User: The target is a tetratricopeptide repeat protein from Thermogemmatispora sp.

Target sequence: QIGIPQIICNILYEYGFVYLEQERFELAEKAFNEMLSFIPEGGQDLIALAQYGLARVAAAKGQLNQALSLARASAKVLELVGYRYAKEVRNWLRSICQD

Starting antibody Fv, numbered sequentially along each chain: VH: EVQLVESGGGLVQPKGSLKLSCAASGFTLSDDSMNWVRQAPGKGLEWVARIMSKLLGYVTYYADSVKDRFTISRDDSQSMLYLQMNNLKTEDTAMYYCVRDLFDYWGQGTSVTVSS VL: DIQMTQSPASLSASVGETVTITCRASGNVGWVLAWFQQKQGKSPQLLVYNIGLLADGVPSRFSGSGSGTQYSLKINSLQPEDFGSYYCQHNKASSVTFGGGTKLEIK

Backbone model:
């Protein structure tokens, strides 16, 4: 059953990126962390997406080491489960590591 | 500066009622989900209730021990959080904390004693 | 609901020592594991969230770790201000669970 908690995770994920685009980093971080409290049992892909969101917040705040650690953890899980988001995370990781 | 200030505690008899208030300042209350957490004298922490943010539709959740007796509510325009406590039991005796979700800010607490 | 079992219930240590407090979860916490400090007569304060991320203003002598069902809070080089009670927590939207607490006392 796809329940209300998973729908809420998706909403919080999308709003986290809207907040990030608006440079509202505290609200973005809050959204990604709230997402974690709604993740159903067995939702490793959703945890990895929240980690990616928090990596993006960390990078925007100049915390490069934390951003890399979170993004690598996220990409590893997403590659294992074959989700389309794995490519997005890897491309972003490459963009902040190339230099 | 984020501040959470509880009030409304006191001495009440069993089966009585009491309404706790929490005044929030230093942030936009509607952006946050809010909690009540209690601590009986000499005991650990026990979560009581949560009311979700405006974005999350103000959905409420309760611990089993208080369900159907306690009601959490909020007034975002006045930056207030409330806990209506009905049919009180001696087991409800505790310090009650107003807590912003993700548990990063806690009030100083207000004391409730339920005793004959 | 996930139960959180803390150990030890109490611990005596000297200033300068390193101590570890553990928290065992009855199920998968999904990265959502926090630690709180409560000094006597005060409100709890967030120390660590998401297993190992330090809250703002928390000294680096505190560290959180763990995976699966076993989690730890480590305090390196204890200071006088570190004595008090410590609680682990799992925050699920429908239910929040705290461990039973660990009282850290000066030896």
């Amino acid at each position: 059953q796809i329940g209300i908690p998973q729908i809420i995770c998706n909403i919080l994920y999308e709003y986290g990126f809207v907040y990030l685009e608006q440079e509202r980093f505290e609200l973005a971080e809050k959204a990604f962390n709230e997402m974690l409290s709604f993740i159903p049992e067995g939702g490793q892909d959703l945890i990895a997406l929240a980690q990616y969101g928090l990596a993006r917040v960390a990078a925007a705040k100049g915390q490069l080491n934390q951003a890399l650690s979170l993004a690598r953890a996220s990409a590893k899980v997403l590659e294992l489960v074959g989700y389309r988001y794995a490519k997005e995370v890897r491309n972003w990781l490459r963009s902040i590591c190339q230099d | 500066e984020v501040q959470l200030v509880e009030s409304g505690g006191g001495l009440v008899q069993p089966k009585g009622s009491l309404k706790l208030s929490c005044a929030a300042s230093g942030f936009t209350l509607s952006d946050d989900s809010m909690n009540w957490v209690r601590q009986a004298p000499g005991k650990g922490l026990e979560w009581v209730a949560r009311i979700m943010s405006k974005l999350l539709g103000y959905v409420t959740y309760y611990a089993d021990s208080v369900k159907d007796r306690f009601t959490i509510s909020r007034d975002d325009s006045q930056s207030m959080l409330y806990l209506q406590m009905n049919n009180l039991k001696t087991e409800d005796t505790a310090m009650y904390y107003c807590v912003r979700d993700l548990f990063d800010y806690w009030g100083q607490g207000t004391s409730v004693t339920v005793s004959s | 609901d996930i139960q959180m079992t803390q150990s030890p219930a109490s611990l005596s240590a000297s200033v300068g020592e390193t101590v570890t407090i553990t928290c065992r979860a009855s199920g998968n916490v999904g990265w959502v594991l926090a630690w709180f400090q409560q000094k006597q007569g005060k409100s709890p304060q967030l120390l660590v969230y998401n297993i190992g991320l330090l809250a703002d203003g928390v000294p680096s002598r505190f560290s959180g770790s763990g995976s699966g069902t076993q989690y730890s809070l480590k305090i390196n080089s204890l200071q006088p201000e570190d004595f008090g009670s410590y609680y682990c927590q799992h925050n699920k939207a429908s239910s929040v669970t705290f461990g039973g607490g660990t009282k850290l006392e000066i030896k």

Advisor: Every structure and outcome here is a computed prediction, with no binding measurements behind it.

User: The first step pairs heavy-chain L55Y with light-chain N50S. Leu55 rests against target Tyr15, and Asn50 hydrogen-bonds to target Asn33. Would the antibody bind better or worse?

Advisor: Far worse, according to the prediction. The variant has no reliable placement on the target, so its contacts are unknown. The bulkier tyrosine may fit poorly, or serine may be too short for the hydrogen bond. Both edits are dropped.

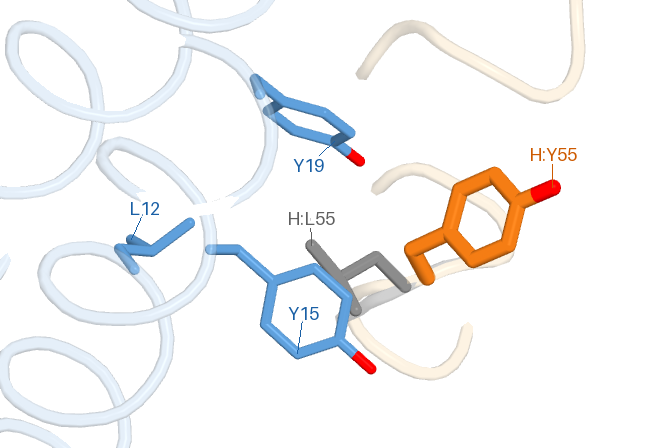
Heavy-chain L55Y laid onto the earlier pose, with the old side chain gray, the new one orange, and target Leu12, Tyr15 and Tyr19 blue. Only one of the repeated predictions is pictured each time, with dashes for its possible hydrogen bonds; the discussion ignores those that don't recur across predictions.

User: Light-chain Tyr49, in the framework, hydrogen-bonds to target Glu29. Does Y49F weaken binding?

Advisor: No, predicted binding looks unaffected. Without the hydroxyl, Phe49 only grazes target Glu29 and Asn33, while heavy-chain Arg100 gains a salt bridge to target Glu26. The hydrogen bond seems dispensable, or its loss is offset. The starting design stays.

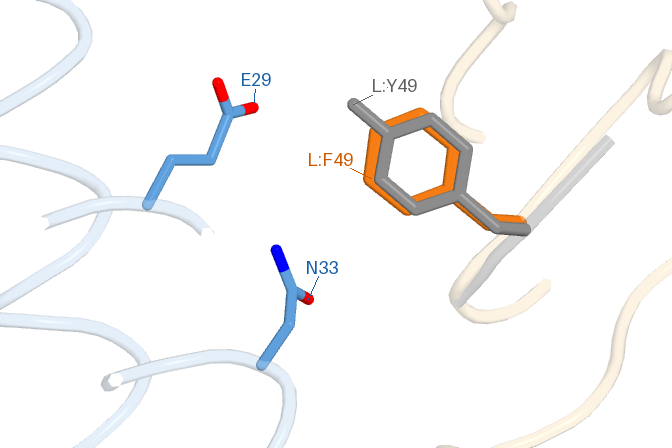
Light-chain Y49F beside target Glu29 and Asn33.

User: What's the verdict on heavy-chain L55I with light-chain V32W? Leu55 in CDR-H2 contacts target Tyr15, and Val32 in CDR-L1 contacts target Leu36.

Advisor: Unfavourable, with much weaker predicted binding, so neither is kept. No dependable pose emerges. Tryptophan may overfill the valine's space, or isoleucine's branch near the backbone may fit badly.

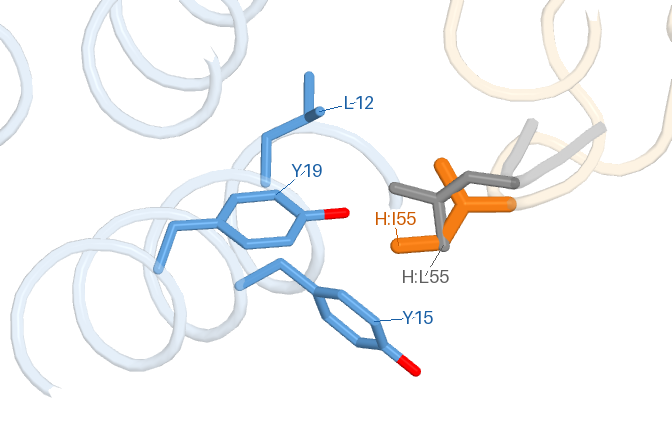
Heavy-chain L55I beside target Leu12, Tyr15 and Tyr19.

User: Heavy-chain Leu56 lies against target Leu12, Glu34 and Phe38, and light-chain Lys92 brushes target Ser37. Is binding better or worse after heavy-chain L56F with light-chain K92Y?

Advisor: Much worse in the model, and the pair is discarded. The complex is too uncertain to read contacts from. A rigid ring might crowd the leucine's site, though the tyrosine could also be responsible.

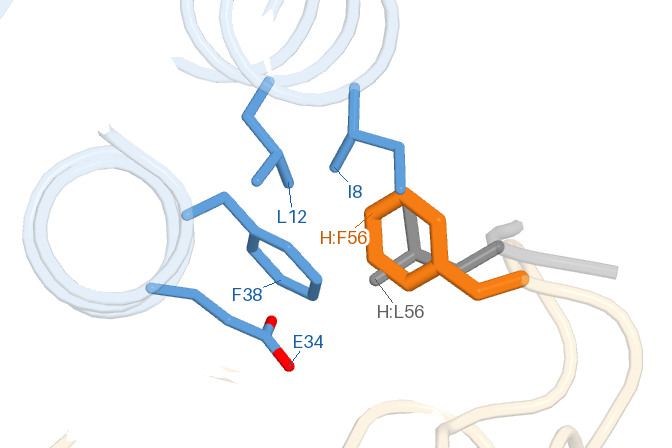
Heavy-chain L56F among target Ile8, Leu12, Glu34 and Phe38.

User: Does heavy-chain S33N/L55I weaken binding? Ser33 in CDR-H1 hydrogen-bonds to target Glu34, and Leu55 meets target Tyr15.

Advisor: Yes, predicted binding falls sharply, and neither edit stays. Without a trustworthy pose the cause is open: asparagine may spoil the hydrogen-bond geometry, or isoleucine may pack poorly.

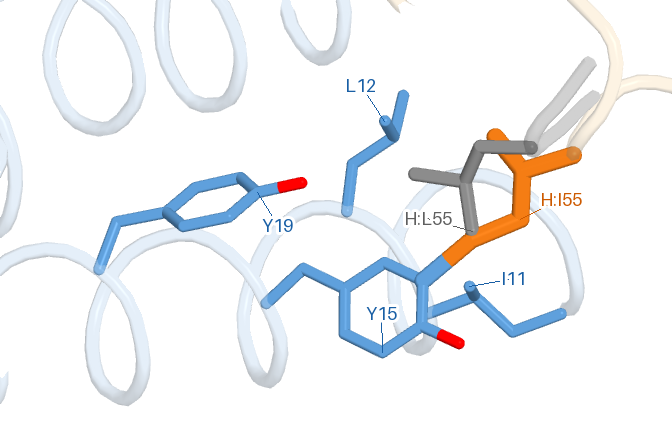
Heavy-chain L55I with target Ile11, Leu12, Tyr15 and Tyr19.

User: Light-chain Gly30 in CDR-L1 hardly reaches target Ile47. What's the verdict on G30R?

Advisor: Unfavourable, with weaker binding expected. Yet Arg30 contacts target Ile39, Glu41 and Ile47, forming a salt bridge with the glutamate, and light-chain Leu53 reaches target Gln66. Light-chain Trp31 loses target Leu54. These contacts don't readily explain the decline; perhaps the loop needs glycine's backbone freedom. Gly30 stays.

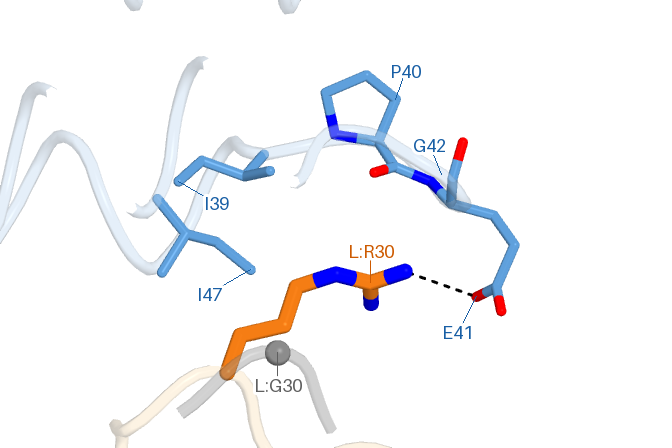
Light-chain G30R near target Ile39, Glu41 and Ile47.

User: This step combines heavy-chain L55I and light-chain V32P, where the old residues touch target Tyr15 and Leu36 respectively. Better or worse?

Advisor: Far worse, the prediction says, so both are dropped. There is no credible bound arrangement to inspect. Proline may distort CDR-L1. L55I is also suspect, since every pair containing it fares badly, but none separates it from its partner.

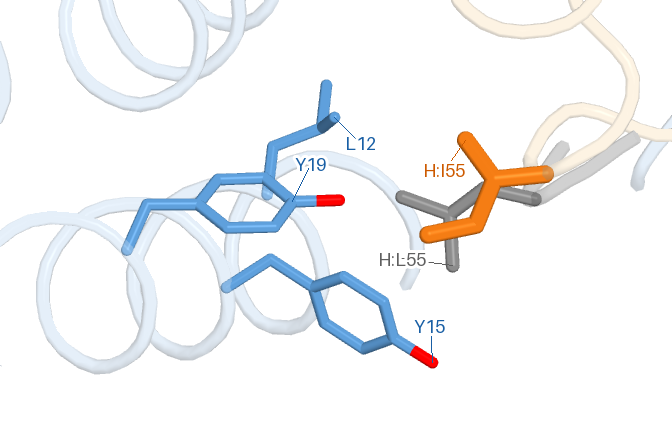
Heavy-chain L55I shown with target Leu12, Tyr15 and Tyr19.

User: Heavy-chain Asp31 rests on target Leu27, while light-chain Gly52 in CDR-L2 makes no lasting contact. Does heavy-chain D31E with light-chain G52W weaken binding?

Advisor: No, it strengthens predicted binding, and this becomes the best design so far. The longer Glu31 keeps its contact and adds a salt bridge to target Arg24. Trp52 settles against target Leu70, and light-chain Leu53 meets target Gln66 and Leu70. The charge pair, the added hydrophobic cover or both could account for the gain.

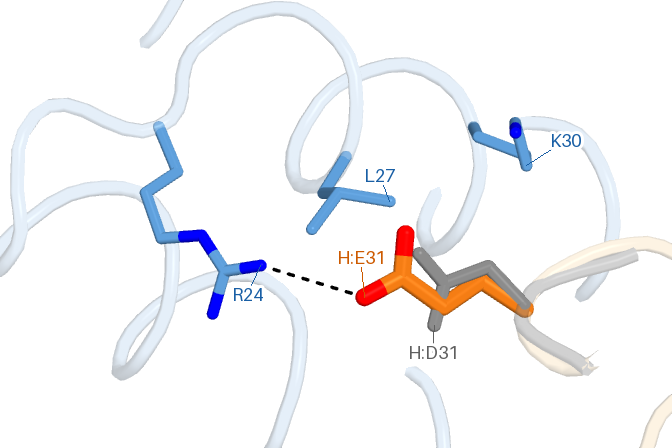
Heavy-chain D31E with target Arg24, Leu27 and Lys30.

User: In that design, light-chain Trp31 contacts target Leu36, Ile47, Gln51, Leu54 and Leu70. What's the verdict on W31F?

Advisor: Favourable: modelled binding improves, and the edit is carried forward. Phe31 keeps those partners except Leu54, and light-chain Trp52 gains target Ser69. Heavy-chain Leu56 and light-chain Ala93 lose their packing against target Glu34 and Ser37 respectively. The smaller ring, lacking tryptophan's polar NH, may sit more comfortably in this largely hydrophobic patch.

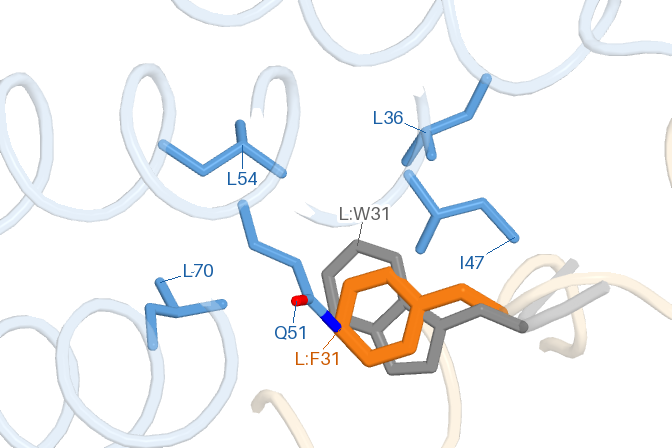
Light-chain W31F among target Leu36, Ile47, Gln51, Leu54 and Leu70.

User: Would binding be better or worse after heavy-chain S33G/L55Q? Ser33 still bonds to target Glu34, and Leu55 leans on target Tyr15.

Advisor: Neither, it is predicted to be similar. Gly33 loses the contact, while Gln55 holds target Tyr15 and hydrogen-bonds to target Tyr19. Light-chain Ala93 again packs against target Ser37. Gains may balance the loss, and glutamine, like leucine, has no branch next to the backbone. The best design so far is unchanged.

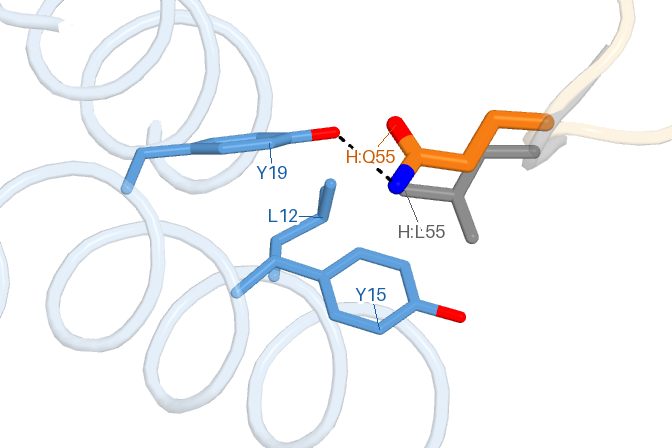
Heavy-chain L55Q beside target Leu12, Tyr15 and Tyr19.

User: Light-chain Lys92 in CDR-L3 only skims target Ser37. Does K92H weaken binding?

Advisor: Yes, in the prediction it does, so lysine stays. His92 makes the same marginal contact, which leaves the decline unexplained.

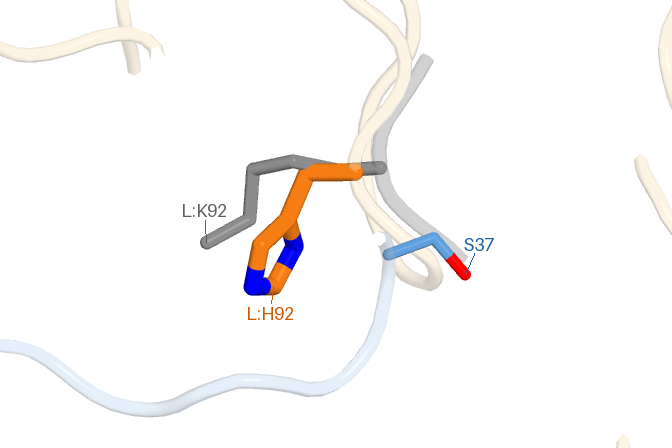
Light-chain K92H next to target Ser37.

User: In CDR-H3, Arg100 sits near target Lys30 and Asp101 near target Glu34, both like-charge pairs. What's the verdict on heavy-chain R100F/D101V?

Advisor: Unfavourable: computed binding is weaker, and the pair is dropped. Phe100 scarcely meets target Lys30. Val101 and heavy-chain Leu56 pack against target Glu34, and light-chain Ala93 against target Ser37. Placing hydrophobic groups beside charged ones may cost more than removing the repulsion saves.

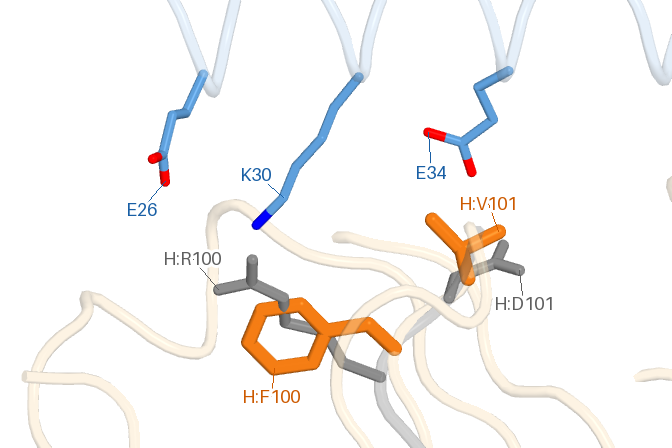
Heavy-chain R100F/D101V with target Glu26, Lys30 and Glu34.

User: Is binding better or worse after heavy-chain E31D/L102F? Glu31 pairs with target Arg24 and touches target Leu27, while Leu102 lies on target Lys30 and Asn33.

Advisor: Neither, it is expected to be about the same, and the edits aren't kept. Asp31 retains the packing but loses the salt bridge, and Phe102 adds target Glu34 to the leucine's contacts. Heavy-chain Leu56 and light-chain Ala93 recover their lost packing. Either the salt bridge matters little or the extra packing compensates.

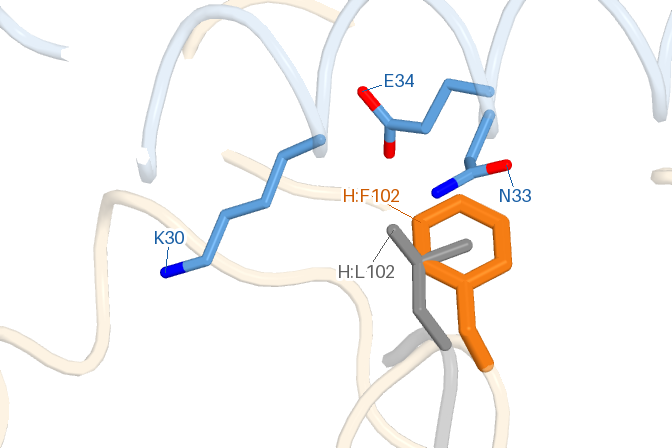
Heavy-chain L102F with target Lys30, Asn33 and Glu34.

User: Does heavy-chain D101S with light-chain V32T weaken binding? Asp101 is near the likewise negative target Glu34, and Val32 touches target Leu36.

Advisor: No, predicted binding strengthens, making this the best design so far. Ser101 just brushes target Lys30, and Thr32, shaped much like valine, keeps target Leu36. Heavy-chain Leu56 regains target Glu34, and light-chain Ala93 its packing against target Ser37. Serine plausibly relieves repulsion while staying polar, though the two edits' effects can't be separated.

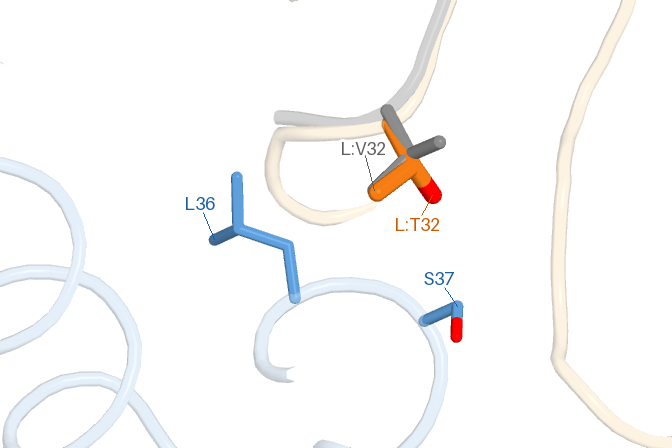
Light-chain V32T beside target Leu36 and Ser37.

User: Light-chain Asn91 in CDR-L3 makes only glancing contact with target Ser37. What's the verdict on N91Y?

Advisor: Neutral. Modelled binding is essentially unchanged. Tyr91 does rest against that serine, but covering a small polar residue apparently adds little. Asn91 stays.

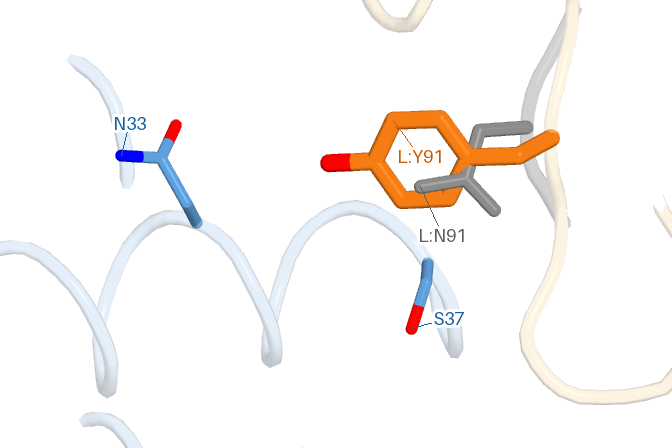
Light-chain N91Y near target Asn33 and Ser37.

User: Which design is best overall?

Advisor: The one carrying heavy-chain D31E/D101S and light-chain W31F/V32T/G52W. It is predicted to bind far better than the starting design, with a confidently modelled interface.

Its sequence: VH: EVQLVESGGGLVQPKGSLKLSCAASGFTLSEDSMNWVRQAPGKGLEWVARIMSKLLGYVTYYADSVKDRFTISRDDSQSMLYLQMNNLKTEDTAMYYCVRSLFDYWGQGTSVTVSS VL: DIQMTQSPASLSASVGETVTITCRASGNVGFTLAWFQQKQGKSPQLLVYNIWLLADGVPSRFSGSGSGTQYSLKINSLQPEDFGSYYCQHNKASSVTFGGGTKLEIK

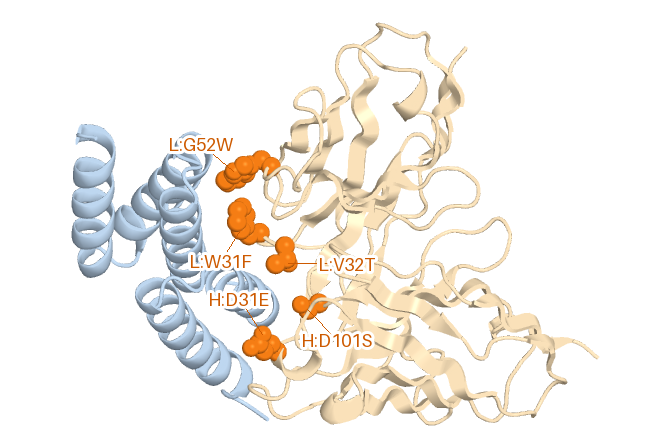
The whole final complex, with the target pale blue, the antibody pale orange and the side chains that differ from the start as orange spheres.

User: What does this target want from a binder?

Advisor: The predictions favour hydrophobic cover around target Leu36, Ile47 and Leu70. The light chain supplies it with Phe31, preferred over tryptophan, along with Trp52, Leu53 and a compact Thr32. Light-chain Asn50 hydrogen-bonds to target Asn33, and light-chain Ala93 bonds backbone to backbone with target Ser37.

On the heavy chain, they favour acidic residues at 31 and 32 facing target Arg24 and Lys30, and probably a small, neutral polar residue at 101. Heavy-chain Met52, Leu55 and Leu56 cover target Phe38, Tyr15 and Leu12, and heavy-chain Leu102 lies across target Lys30 and Asn33. Heavy-chain Gln55 and Phe102 appear tolerable alongside their partner edits.

They disfavour light-chain G30R and K92H, and making heavy-chain 100 and 101 hydrophobic together. Heavy-chain S33N, L55I, L55Y and L56F and light-chain V32W, V32P, N50S and K92Y also warrant caution, though each is seen only in a pair. Fit seems to matter more than added contact, since even a new salt bridge can accompany weaker predicted binding.